Interviewer: What chemical problem does this site pose?

Designer: The target, a DUF4442 domain-containing protein from Cellvibrionaceae, presents greasy helical surfaces beside a strand with exposed backbone and an arginine. A nanobody has to cover the nonpolar part while giving the polar groups partners or access to water. None of these binders has been made or assayed; structures and binding effects alike are predictions.

Interviewer: The target sequence is: MSQFLSMFQQMGSKEFSQGIGALAPYFSTIDPEVSDYRPSYCEMNLRNQVKVQNHLGSIHAIAICNAAELVAGLATDASIPANARWIAQAMNVQYLAKAKTDLKVVCDAAHINFSLPGEVTVPVAAYDFAGTKCFNAEITMNIKHAG

The starting nanobody is: DVQLVESGGGLVQAGGSLRVSCAASGRTSSIIAVGWFRQAPGKEREFVAAIIPLVDFTYYADSVKGRFTISRDSAKNTVYLQMNSLKPEDTAVYYCAAHTEFSLSMSYAADEYDYWGQGTQVTVSS

Numbering is sequential along each chain, with no antibody scheme. Where do they meet?

Designer: In the binder's CDR2 loop, Leu54, Val55 and Phe57 lie against target helices. In CDR3, Phe102 and Leu104 cover hydrophobic patches, Ser105 hydrogen-bonds to the backbone of target Trp86, and Asp111 and Glu112 form salt bridges with target Arg85.

Interviewer: How does binding shift, if at all, with Ile52→Leu/Tyr108→Phe?

Designer: It shifts upward in the prediction, making this variant the current lead. Position 52 in CDR2 still only grazes target Met7 and Leu23, and position 108 in CDR3 rests on target Gln3 with or without its hydroxyl. Binder Leu54 loses target Ala22. These contacts don't explain the gain.

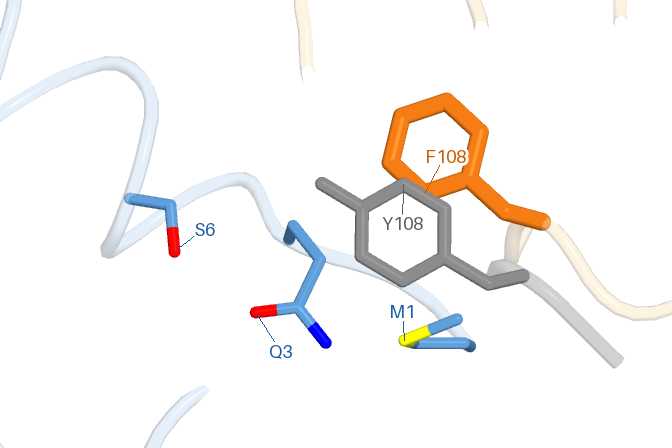
Tyr108→Phe, with the old side chain gray, the new one orange, and target Met1, Gln3 and Ser6 blue. The close-ups each come from a single predicted structure, whose polar contacts are dashed; a bond that most other predictions lack is treated as absent in the text.

Interviewer: How does Leu54→Ile/Ser107→Thr/Phe108→Leu look for binding?

Designer: Promising: predicted binding improves, and all three mutations carry forward. Ile54 reaches target Ala22 as well as Leu23. Thr107 in CDR3 keeps serine's hydrogen bond to target Arg85 and adds packing against it, while Leu108 stays on target Gln3. Binder Tyr59 gains a hydrogen bond to that glutamine's backbone, though Phe57 leaves target Ser6. A closer fit may be responsible, but no mutation can be credited alone.

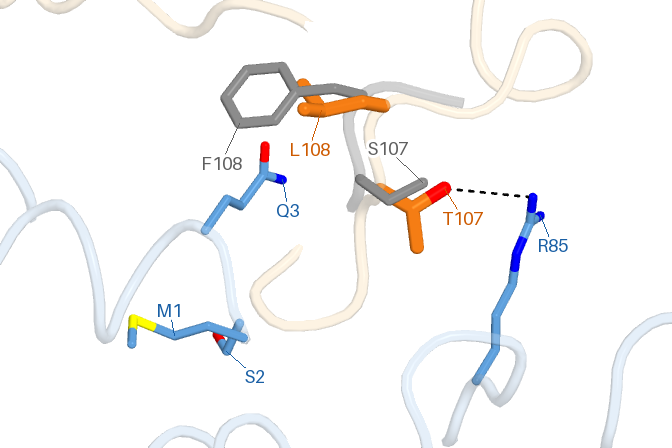
Ser107→Thr/Phe108→Leu beside target Met1, Ser2, Gln3 and Arg85.

Interviewer: Describe the binding consequence of Ile32→Phe/Ile54→Val.

Designer: Decline, as modelled, so the current lead stays. In CDR1, Phe32 presses on target Leu23, which isoleucine only brushes, but the shorter Val54 gives up that leucine. Binder Ser105 gains a hydrogen bond to target Trp86, while Thr107 loses its bond to target Arg85. The gains apparently don't cover the losses.

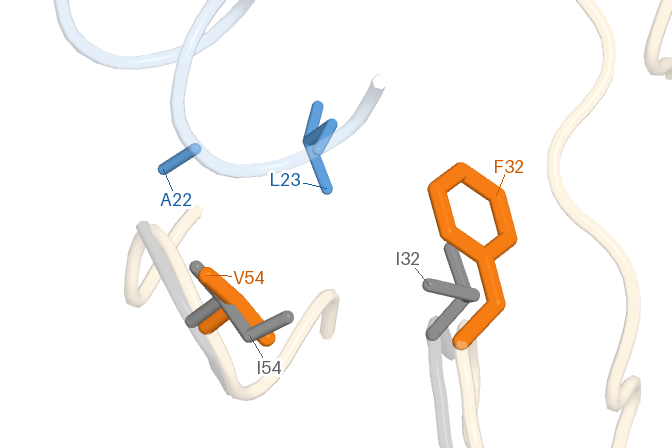
Ile32→Phe/Ile54→Val near target Ala22 and Leu23.

Interviewer: Does binding move with Phe57→Thr/Phe102→Asp/Asp111→Pro?

Designer: It is predicted to move far downward, with no reliable binding pose. In the current lead, Phe57 covers target Met7, Gln10 and Met11, Phe102 meets target Phe4, Leu23 and Ala24, and Asp111 pairs with target Arg85. Putting a carboxylate in a greasy patch is plausibly costly, but so is removing the other ring or the salt bridge.

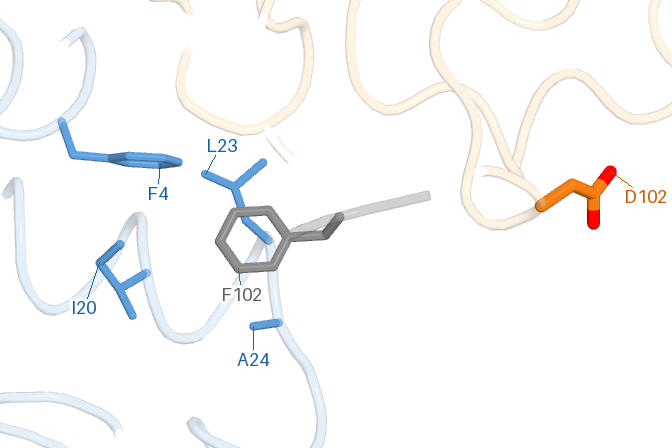
Phe102→Asp laid onto the earlier pose, with target Phe4, Ile20, Leu23 and Ala24.

Interviewer: What is the outlook for Phe57→Met/Tyr59→Phe/Thr107→Ala?

Designer: Very poor; computed binding deteriorates sharply, and the binder's placement is uncertain. The variant removes the ring at 57, along with the hydroxyls of Tyr59 in CDR2 and Thr107, residues that hydrogen-bond to target Gln3 and Arg85 respectively. Any of these losses could matter.

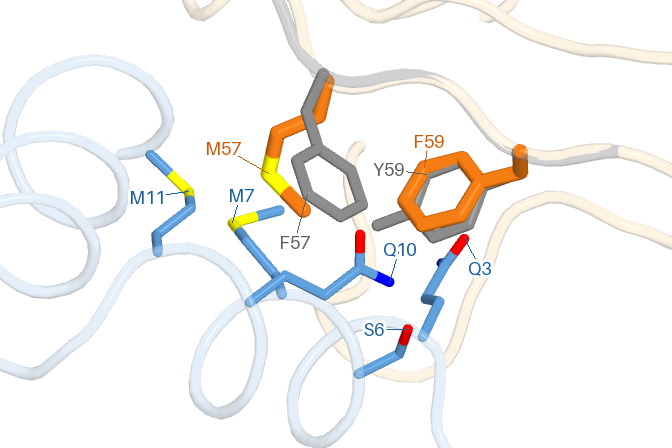
Phe57→Met/Tyr59→Phe overlaid on the earlier pose, with target Gln3, Ser6, Met7, Gln10 and Met11.

Interviewer: And a word for Ala109→Phe?

Designer: Decline, by prediction. This CDR3 alanine hardly reaches target Arg85, whereas phenylalanine lies against both Asn83 and Arg85. Elsewhere, binder Phe57 trades target Met11 for Ser6, Tyr59 switches backbone partners, and Phe102 loses target Phe4. The added bulk may buy local contact at the expense of the wider fit.

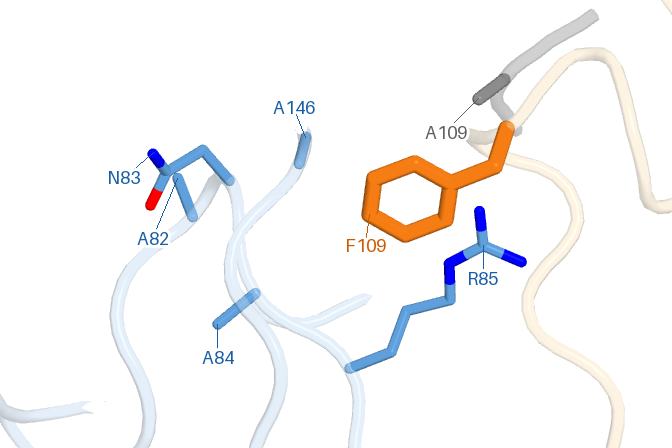
Ala109→Phe beside target Ala82, Asn83, Ala84 and Arg85.

Interviewer: How does binding shift with Phe102→Tyr?

Designer: Steeply downward in the prediction. The ring keeps target Leu23 but exchanges Phe4 and Ala24 for Pro25, and CDR2 contacts rearrange too. Since only a hydroxyl is added, the likely reading is that this nonpolar pocket accommodates a polar tip badly.

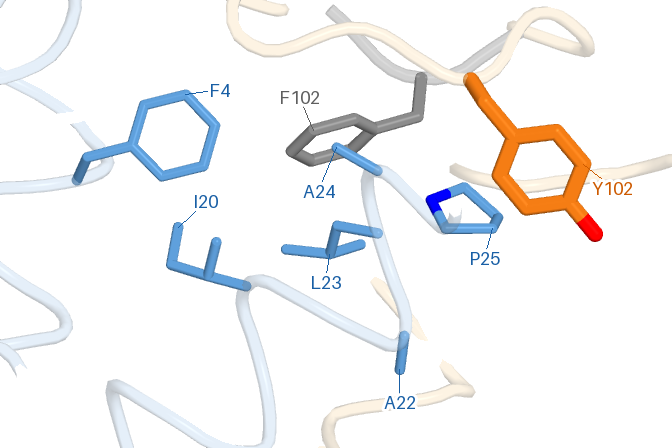
Phe102→Tyr among target Phe4, Leu23, Ala24 and Pro25.

Interviewer: How does Tyr59→Asn/Leu104→Gly look?

Designer: Poor; expected binding falls greatly, and no dependable pose emerges. Leu104 sits among target Phe27, Leu70, Gly73 and Trp86, and glycine would leave that space empty while loosening the loop. Asparagine at 59 may also be too short to reach target Gln3. The effects can't be separated.

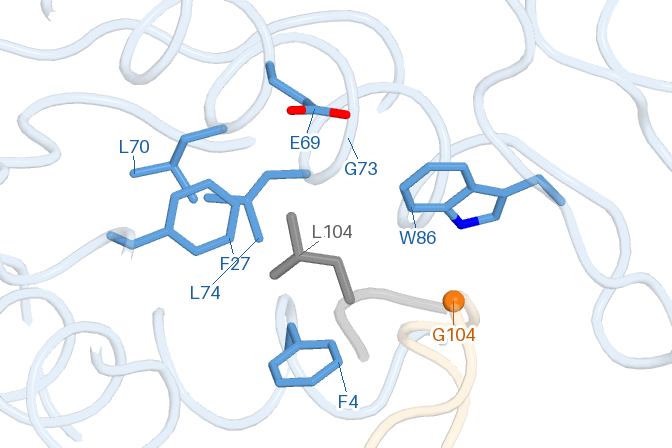
Leu104→Gly placed on the earlier pose, with target Phe27, Leu70, Gly73 and Trp86.

Interviewer: Sum up Ile54→Pro/Met106→Phe.

Designer: A large predicted decline. Pro54 still touches target Ala22 and Leu23, and Phe106 in CDR3 touches target Phe4 as methionine does, so the contacts offer no explanation. Proline's restricted backbone or the rigid ring might strain a loop, but that is conjecture.

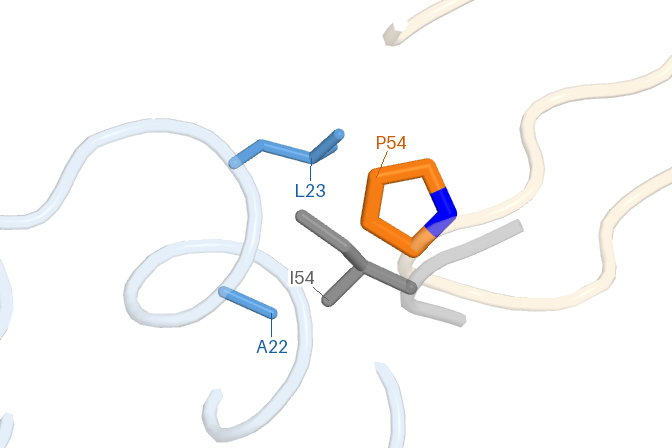
Ile54→Pro next to target Ala22 and Leu23.

Interviewer: Which way, if either, does His99→Lys move binding?

Designer: Upward, as computed, and this becomes the current lead. Neither residue at this CDR3 position makes lasting contact with the target. Binder Phe57 adds target Gln3 and Ser6, Tyr59 moves its hydrogen bond to the backbone of target Met1, and Thr107 lets go of target Arg85. The benefit is presumably indirect, perhaps through how the loop is held.

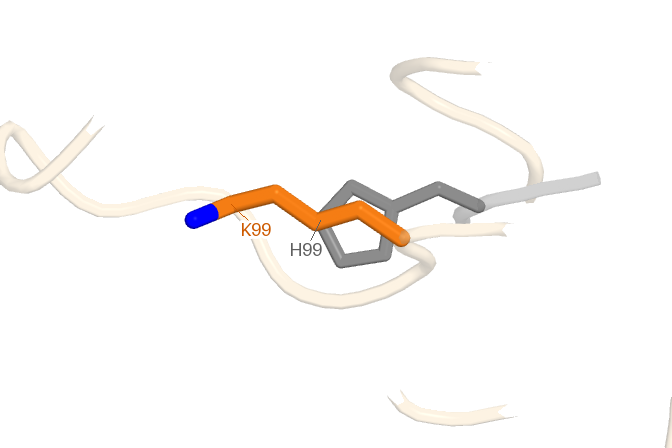
His99→Lys, with no target residue near enough to draw.

Interviewer: What are the prospects for Leu104→Asn/Met106→Glu?

Designer: Poor; modelled binding deteriorates severely, with no trustworthy pose. Asparagine puts an amide where Leu104 fills its hydrophobic pocket. Met106 lies on target Gln3 and Phe4, with its backbone bonded to target Asp77, so glutamate would bring negative charge near an acid. Either mismatch could contribute.

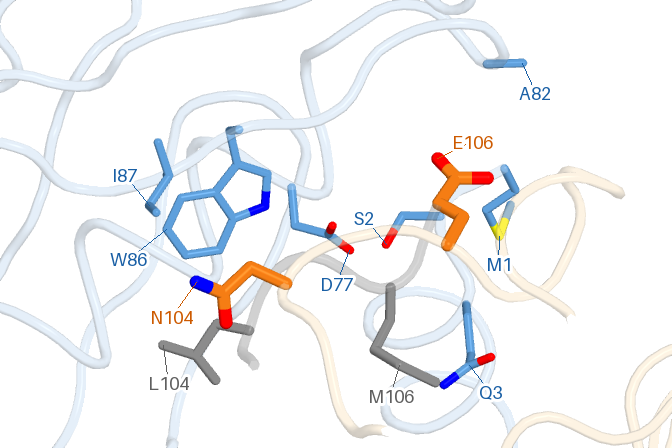
Leu104→Asn/Met106→Glu laid onto the earlier pose, with target Gln3, Asp77 and Trp86.

Interviewer: Your brief verdict on Phe102→Ser/Thr107→Phe?

Designer: A steep decline in predicted binding, and the pose shifts. Phe102 in the current lead contacts target Phe4, Leu23, Ala24 and Phe27; serine meets only Pro25. Phe107 keeps a backbone bond to target Gln3 but loses threonine's packing on target Ile80 and Ala84 and its bond to the Ala84 backbone. Binder Ile54 and Val55 also slip off target Leu23. Both mutations plausibly remove anchors.

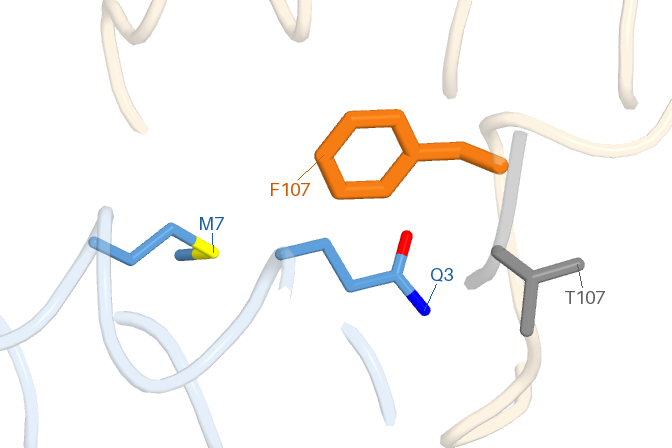
Thr107→Phe near target Gln3 and Met7, with the old binder laid onto the new pose.

Interviewer: How does binding respond to Phe57→Trp/Ser105→Val?

Designer: It shifts far downward in the prediction, leaving the pose unresolved. Tryptophan may be too large for Phe57's place against target Gln3, Ser6, Met7 and Met11. Valine, meanwhile, has no hydroxyl to offer the backbone of target Trp86. Neither cause is isolated.

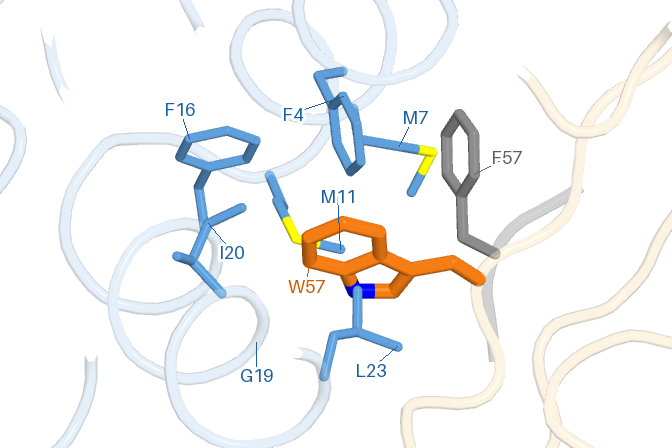
Phe57→Trp overlaid on the earlier pose, with target Met7, Met11, Phe16 and Leu23.

Interviewer: How does Tyr113→Ser look for binding?

Designer: Poor; computed binding drops a long way. This CDR3 tyrosine only skims target Gln3, and serine makes no stable contact. Binder Thr107 gains a hydrogen bond to target Gln3 and Asp111 a salt bridge with target Arg85, yet Phe57 and Met106 both lose packing. The tyrosine may support the loop's shape from within the binder.

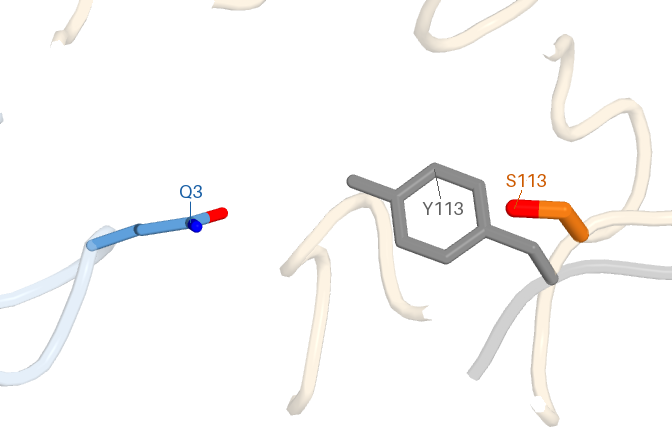
Tyr113→Ser with target Gln3.

Interviewer: In brief, what follows from Phe57→Leu/Leu108→Val?

Designer: A major predicted decline, without a credible pose. Leucine at 57 stays hydrophobic but lacks the flat face that covers the target helix. Leu108 touches target Gln3 and Ala82 and pairs backbone to backbone with Ala82, an arrangement the shorter, beta-branched valine might disturb. Either could be responsible.

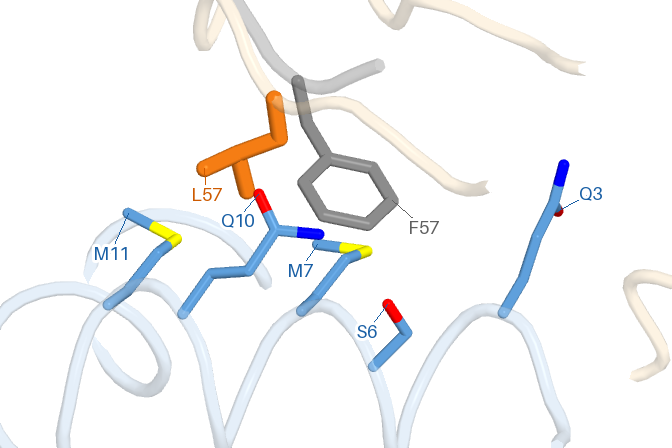
Phe57→Leu beside target Gln3, Ser6, Met7, Gln10 and Met11.

Interviewer: Which design comes out best overall?

Designer: The one carrying Ile52→Leu/Leu54→Ile/His99→Lys/Ser107→Thr/Tyr108→Leu. It is predicted to bind far better than the start, with a confidently modelled interface.

Its sequence is: DVQLVESGGGLVQAGGSLRVSCAASGRTSSIIAVGWFRQAPGKEREFVAAILPIVDFTYYADSVKGRFTISRDSAKNTVYLQMNSLKPEDTAVYYCAAKTEFSLSMTLAADEYDYWGQGTQVTVSS

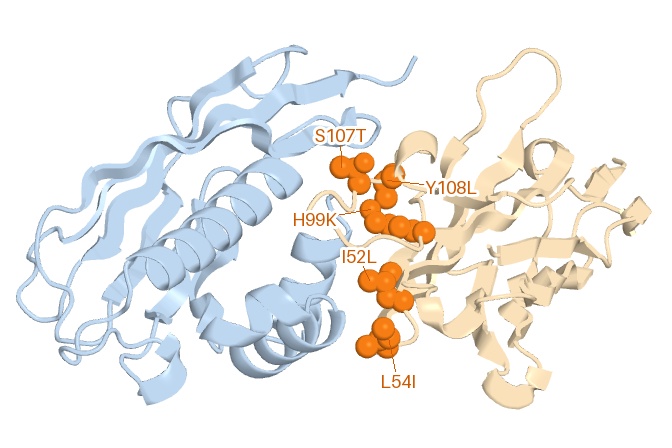
The final complex, with the target pale blue, the binder pale orange, and side chains that differ from the start as orange spheres.

Interviewer: So what does this target want from a binder?

Designer: The predictions favor a hydrophobic core in CDR3: phenylalanine at 102 against target Phe4, Leu23, Ala24 and Phe27, leucine at 104 beside target Leu70 and Trp86, and methionine at 106 on target Phe4. In CDR2 they favor branched Ile54 and Val55 over target Leu23, and Phe57 across target Met7 and Met11. The evidence is cleanest for Phe102, since Val55 is never varied and the others change only in combination.

Around that core, they favor hydroxyl-bearing residues that reach target backbone: Tyr59 to Met1, Ser105 to Trp86, and Thr107 to Ala84, with Leu108 alongside target Ala82. Binder Lys99 and Tyr113 are preferred despite little or no direct contact.

They disfavor polar groups or empty space in the hydrophobic pockets, an aromatic ring at binder position 109, and new contacts at the rim that come at the cost of packing on the helices.